# Side-chain substitutions in a minibinder against an EFG domain-containing protein

The target was an elongation factor EFG domain-containing protein from Eubacteriales, possibly a single domain of it.

Target sequence: MAFKIAGSMAFKDAMKKAGGILLEPIMKVIVVVPEDYMGDVIGNINSRRGRIEGMEARSGAQEIRAFVPLSEMFGYATDLRSRTQGRGNYSMEFDHYEQCPKSIQDKVIADAK

Starting minibinder, 80 residues: SPKRVAVVLLTLDPGQPNAEKLAEQMVEKLAERIKAEPDTEWIVIPYRMGEGDDKDEAVQRRFERLKRAAIARLRELLAQ

In silico complex, binder last:
């Protein structure tokens, strides 16, 4: 079973070996908010490269299920609290890996030393 | 024929209260996938979330701890 941990100096070589394919973690995110905030929350999820899977009503609130790249979840707890006046909450769990878009791959490569 | 090579971001968020739990979930799924694809060379890249906006040295030290623990756990799971 073959794996290795790439340091910053080996990162660019690793990308060359993979033919420029980089996988990023995708999270299953569940957001529960009052109905009045749904539009803002959905729009924000979309701006974070999220993909809405479905929505269901739950006891006076809406449950929004989405897949969102983990890298786009930075600061989400604070942002959600602000957007929903403290009435929204969320949970997330790791779901799967996907190849990241080229623009994201280029950013990750540029951030590496 | 050459082995297939996959590069995977091991994304860690040292600013999250539940960062250890999320890292464990990610590592467990990564180990499962590595075991399922024995003909693939896996290259795992630790990646810190919050770069650029969070220069707190305590957060960087937590990232280093998360990284070390995640790598050790991955090796442990793959040794089974």
């Amino acid at each position: 079973m073959a794996f290795k941990i790439a340091g910053s100096m080996a990162f660019k070589d690793a990308m060359k070996k993979a033919g420029g394919i980089l996988l990023e973690p995708i999270m299953k995110v569940i957001v529960v908010v009052p109905e009045d905030y749904m539009g803002d929350v959905i729009g924000n999820i979309n701006s974070r490269r999220g993909r809405i899977e479905g929505m269901e009503a739950r006891s006076g609130a809406q449950e929004i299920r989405a897949f969102v790249p983990l890298s786009e979840m930075f600061g989400y707890a604070t942002d959600l609290r602000s957007r929903t006046q403290g009435r929204g909450n969320y949970s997330m769990e790791f779901d799967h890996y996907e190849q990241c878009p080229k623009s994201i791959q280029d950013k990750v490569i540029a951030d590496a030393k | 024929s050459p082995k297939r090579v996959a590069v995977v971001l091991l994304t860690l968020d040292p600013g999250q209260p539940n960062a250890e739990k999320l890292a464990e979930q990610m590592v467990e799924k990564l180990a499962e996938r590595i075991k399922a694809e024995p003909d693939t060379e896996w290259i795992v890249i630790p990646y810190r979330m919050g770069e650029g906006d969070d220069k707190d040295e305590a957060v960087q030290r937590r990232f280093e701890r998360l990284k070390r623990a995640a790598i050790a756990r991955l090796r442990e799971l793959l040794a089974q």

In the starting complex, binder strand 1 made backbone hydrogen bonds with target Leu23, and strand 2 paired with target Ala2, Lys4 and Ala6. Binder helix 1 lay against target Pro25, Met92, Phe94 and Tyr97, while helix 2 covered target Phe3 and Ile5. The loop after strand 2 reached target Leu70, Ser71 and Phe74. All structures and outcomes described here were computed, not measured.

## The strand 1 edge

The first step, Thr11Pro in binder strand 1, ranked about level with the starting design. Proline sat against target Pro25 and Leu70 just as threonine had, suggesting that another compact residue could fit in this setting. The start remained the current lead.

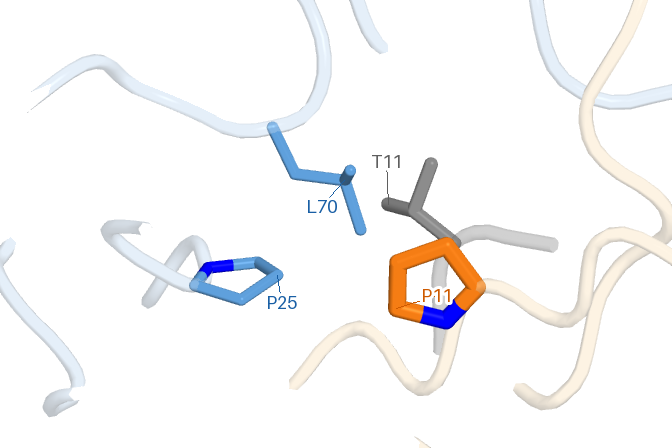
Thr11Pro beside target Pro25 and Leu70, with the old side chain gray, the new one orange and target residues blue. Each close-up shows one of several predicted models, with close polar atoms joined by dashes; only those that persist from model to model count as bonds in the text.

Thr11Tyr, at the same position, ranked lower. Tyrosine kept the contacts with target Pro25 and Leu70 and added Ser71, while binder Leu30 came away from target Tyr97. The ring may have been too bulky to fit without disturbing packing elsewhere, and threonine stayed.

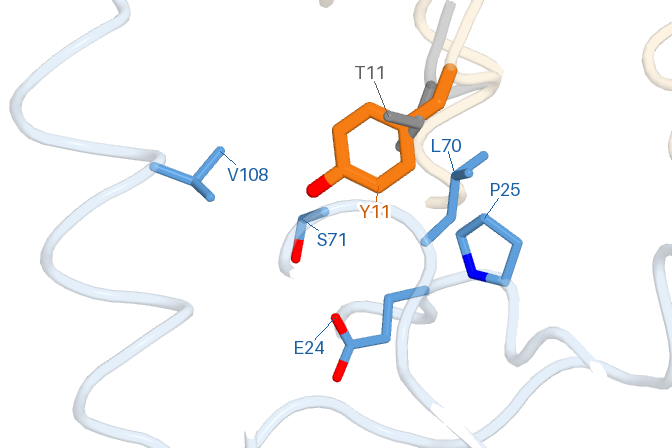
Thr11Tyr with target Glu24, Pro25, Leu70, Ser71 and Val108.

## Around target Phe74, Phe94 and Tyr97

Gly50Val, in the binder loop after strand 2, left the ranking essentially unchanged and was not kept. Glycine only grazed target Phe74, and valine did no more, so the added hydrophobic surface went largely unused.

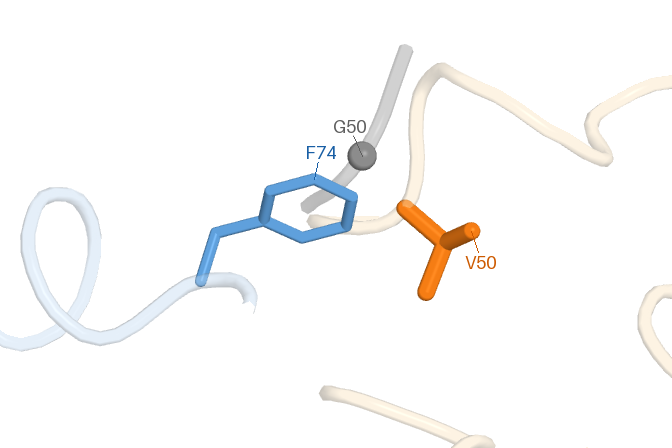
Gly50Val near target Phe74.

In binder helix 1, Gln25Leu ranked alongside the current lead. Glutamine had made only glancing contact with target Met92, Glu93 and Phe94, whereas leucine settled against Phe94. An aliphatic side chain generally suits an aromatic neighbour, but this pairing brought no clear advantage and was dropped.

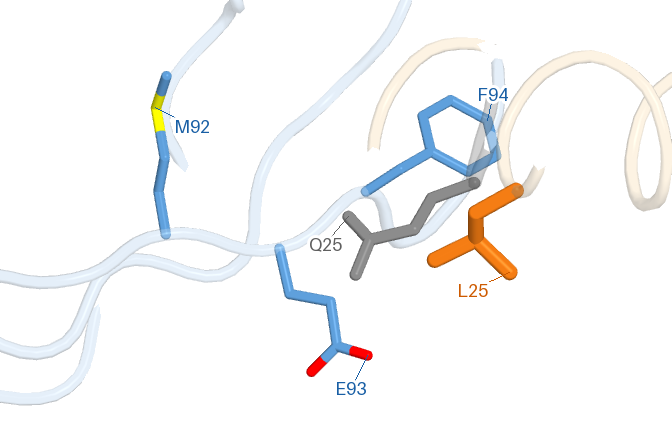
Gln25Leu with target Met92, Glu93 and Phe94.

Val8Ile, in binder strand 1, made little difference to predicted affinity. Both of these beta-branched residues rested on target Leu23 and Tyr97, so the extra carbon found no new partner. Valine was retained.

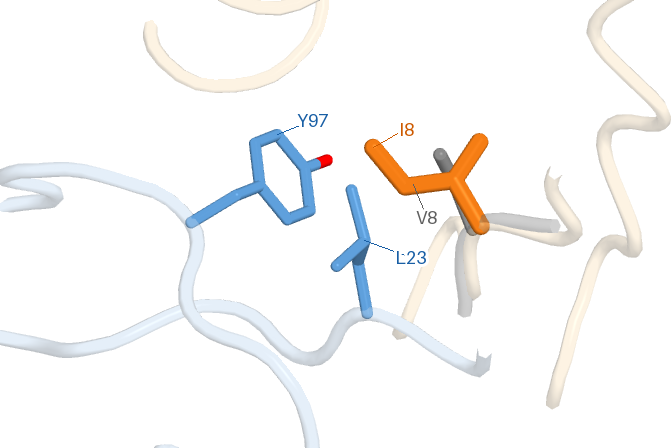
Val8Ile beside target Leu23 and Tyr97.

## Strand 2 and the following loop

Ile45Tyr, in binder strand 2, ranked far higher and became the current lead. Isoleucine had touched only Phe11 of the target; tyrosine kept that contact and extended to Gly7, Ser8 and Val108. The longer, flat side chain probably filled space that isoleucine could not reach, helped by the absence of a side chain on target Gly7. Elsewhere, binder Val7 met target Phe11, and binder Tyr47 gained a hydrogen bond to target Asp111.

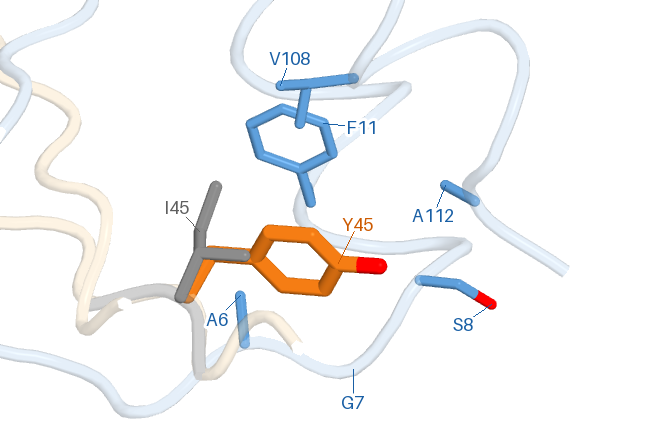
Ile45Tyr among target Ala6, Gly7, Ser8, Phe11, Val108 and Ala112.

With Tyr45 in place, the loop substitution Met49Gln ranked about the same. Methionine had leaned on target Ser71 and Phe74. Glutamine still met Phe74 and hydrogen-bonded to the target backbone at Leu70 and Ser71. Those bonds may only have repaid the cost of taking an amide out of water, and the current lead kept methionine.

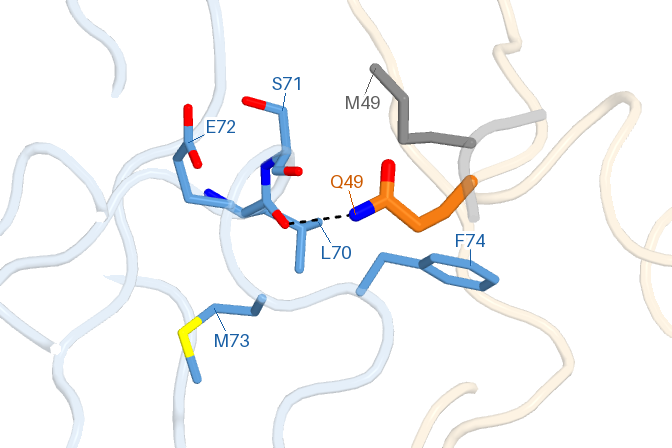
Met49Gln with the target stretch from Leu70 to Phe74.

## Helix 1 at the target's N-terminus

Ile34Leu, in binder helix 1, was expected to reduce affinity sharply and was not adopted. Isoleucine had contacted target Met1, but leucine found no stable partner on the target, and the binder shifted position. Binder Glu41 lost its salt bridge to target Lys4, and binder Trp42 and Thr11 left target Phe3 and Pro25, respectively. Moving the side-chain branch may have altered how the helix sat against the binder's own strands.

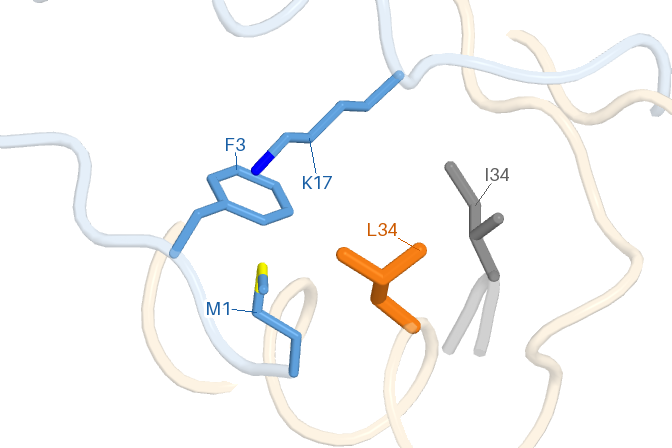
Ile34Leu, with the old binder laid onto the new pose, near target Met1, Phe3 and Lys17.

The neighbouring substitution, Lys35Tyr, had no appreciable effect on the ranking. Lysine and tyrosine both lay against target Met1, which seemed to gain nothing from an aromatic partner. Lysine stayed.

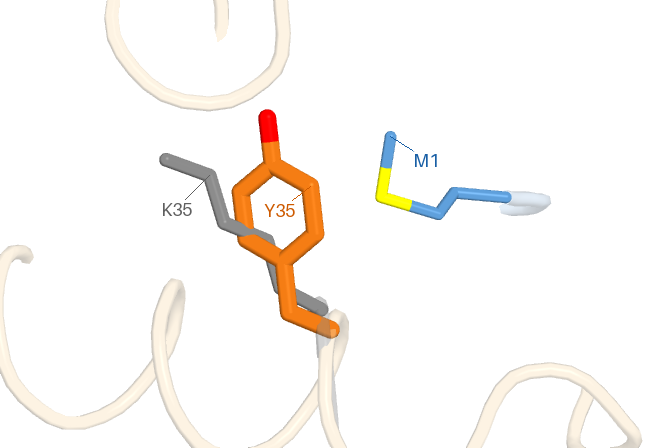
Lys35Tyr beside target Met1.

## The paired strands

Leu9Ile, in binder strand 1, ranked below the current lead and was set aside. Isoleucine preserved the packing against target Leu22 and Val108 and the backbone pairing with Leu23, so its own contacts did not explain the drop. Binder Tyr47, however, lost its contact with target Val108 and its hydrogen bond to Asp111, which suggested an indirect cost.

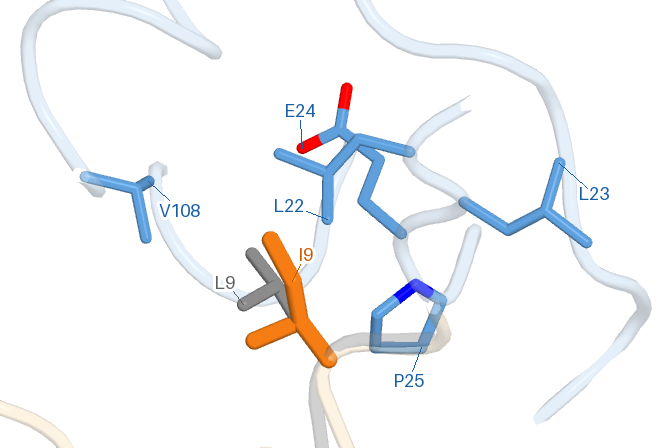
Leu9Ile with target Leu22, Leu23, Glu24, Pro25 and Val108.

Further along that strand, Thr11His was expected to reduce affinity. Histidine touched target Pro25 and Leu70 as threonine had, but binder Leu22, Leu30 and Met49 parted from target Met92, Tyr97 and Phe74, respectively. As with tyrosine, a ring here seemed to be accommodated at the expense of other packing. Threonine was kept.

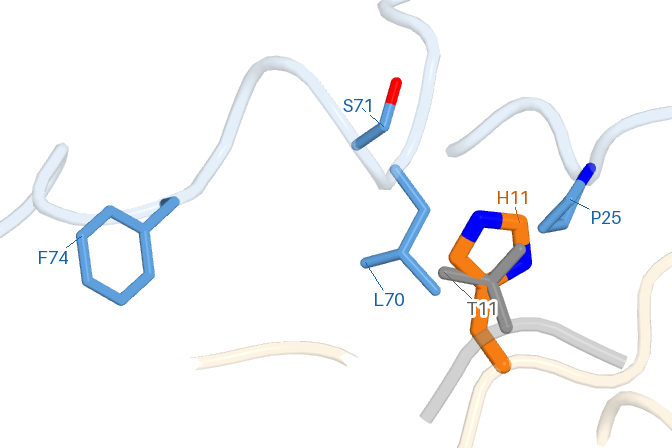
Thr11His near target Pro25, Leu70, Ser71 and Phe74.

Val44Trp, in binder strand 2, roughly tied with the current lead and was not carried forward. Tryptophan retained the backbone bonds to target Lys4 and Ala6 and the contact with Ile5, and it also reached Phe3. That gain may have been offset when binder Trp42 left target Leu23 and binder Tyr47 lost its bond to target Asp111.

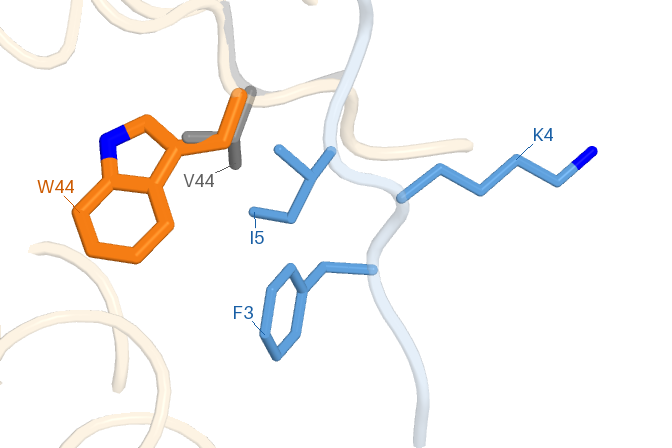
Val44Trp alongside target Phe3, Lys4 and Ile5.

## The patch around target Leu70

Met49Val, in the binder loop, ranked higher and joined Tyr45 in the current lead. Where methionine had touched target Ser71 and Phe74, valine touched Leu70 and Phe74. Binder Tyr47 and Glu51 also formed hydrogen bonds with target Lys107. A short, branched side chain may have suited this hydrophobic patch, and seated the loop, better than the longer and more flexible methionine or glutamine.

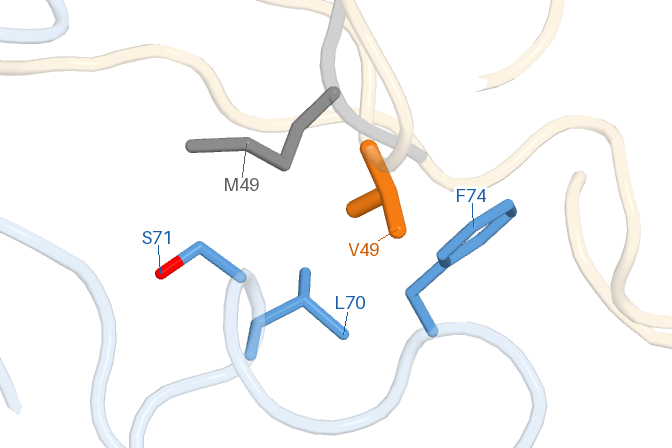
Met49Val with target Leu70, Ser71 and Phe74.

Thr11Pro, now made alongside Tyr45 and Val49, ranked far lower and was discarded. Proline again kept the contacts with target Pro25 and Leu70. This time, though, binder Gln16 lost its hydrogen bond to target Tyr90 and its contact with Met92, and binder Gln25 lost its bond to the backbone of target Phe94. Since the same substitution had been neutral in the start, the cost of proline's rigid backbone apparently depended on the surrounding design.

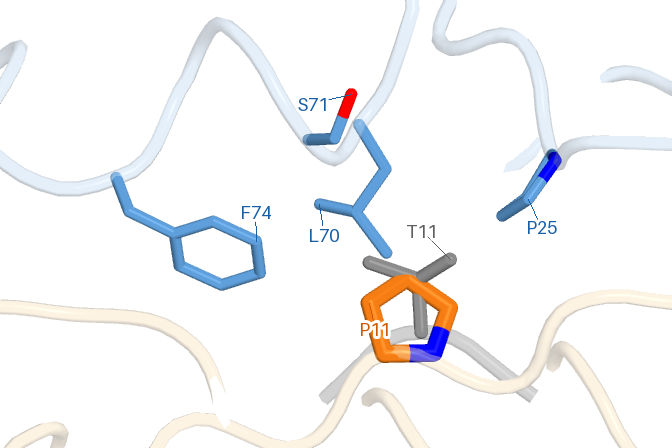
Thr11Pro with target Pro25, Leu70, Ser71 and Phe74.

## Helix 1 over target Phe94 and Tyr97

Lys29Asn, in binder helix 1, left predicted affinity about where it was. The shorter, neutral asparagine still lay against target Phe94, so neither lysine's length nor its charge appeared essential. The current lead was unchanged.

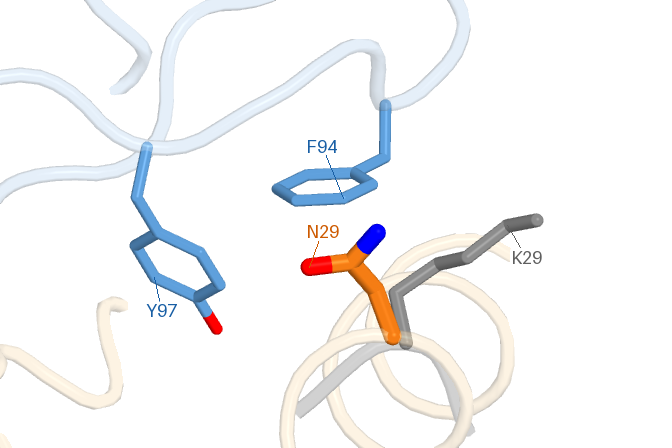
Lys29Asn near target Phe94 and Tyr97.

Met26Gln, a turn away on the same helix, was expected to enhance affinity and became the current lead. Methionine had contacted target Pro25, Leu70 and Phe94. Glutamine gave up Leu70, kept the others, and both packed against and hydrogen-bonded to target Tyr97. Its similar length probably preserved much of the packing, while its amide gave the tyrosine a polar partner.

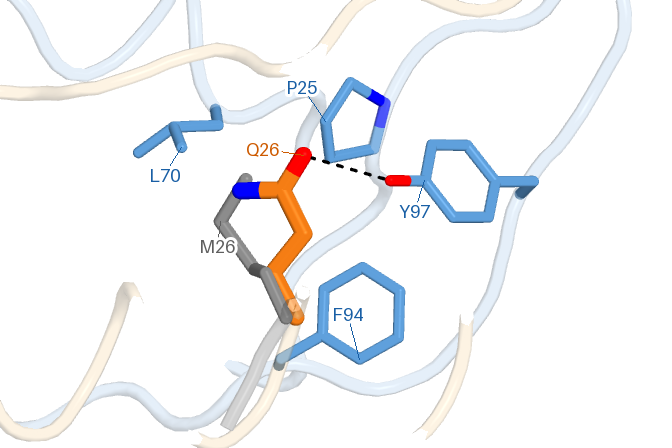
Met26Gln among target Pro25, Leu70, Phe94 and Tyr97.

## The interface as a whole

The best design of the series carried Met26Gln, Ile45Tyr and Met49Val. It ranked far higher than the start, and its interface was predicted with confidence.

Final sequence: SPKRVAVVLLTLDPGQPNAEKLAEQQVEKLAERIKAEPDTEWIVYPYRVGEGDDKDEAVQRRFERLKRAAIARLRELLAQ

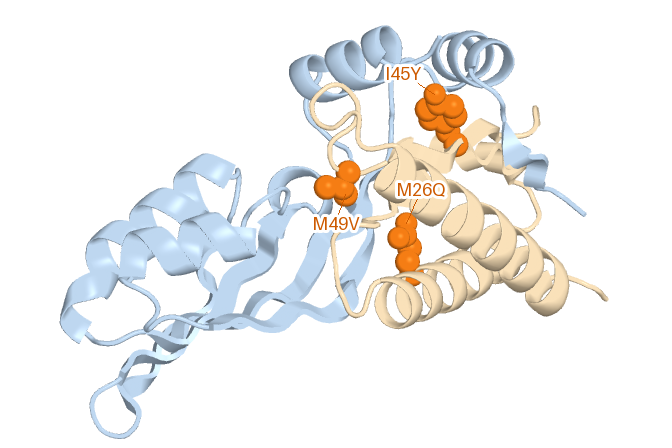
The final complex, with the target pale blue, the binder pale orange and side chains that differ from the start as orange spheres.

The predictions favored a binder that paired with the target backbone along both strands, through binder Val7 and Leu9 on one side and Trp42 and Val44 on the other. Binder Ile71, Leu74 and Leu78 supplied hydrophobic cover for target Phe3 and Ile5, though they were never varied. On that frame, the preferred side chains were a large aromatic at binder position 45, spanning target Gly7, Phe11 and Val108; a compact hydrophobic residue at 49, against target Leu70 and Phe74; and an amide at 26, able to hydrogen-bond to target Tyr97.

The predictions disfavored aromatic rings at binder position 11, where threonine served well and proline was neutral at best. They also argued against treating leucine and isoleucine as interchangeable, preferring leucine at binder position 9 and, strongly, isoleucine at 34. Larger or more hydrophobic residues at binder positions 8, 25, 35, 44 and 50 offered no computed benefit.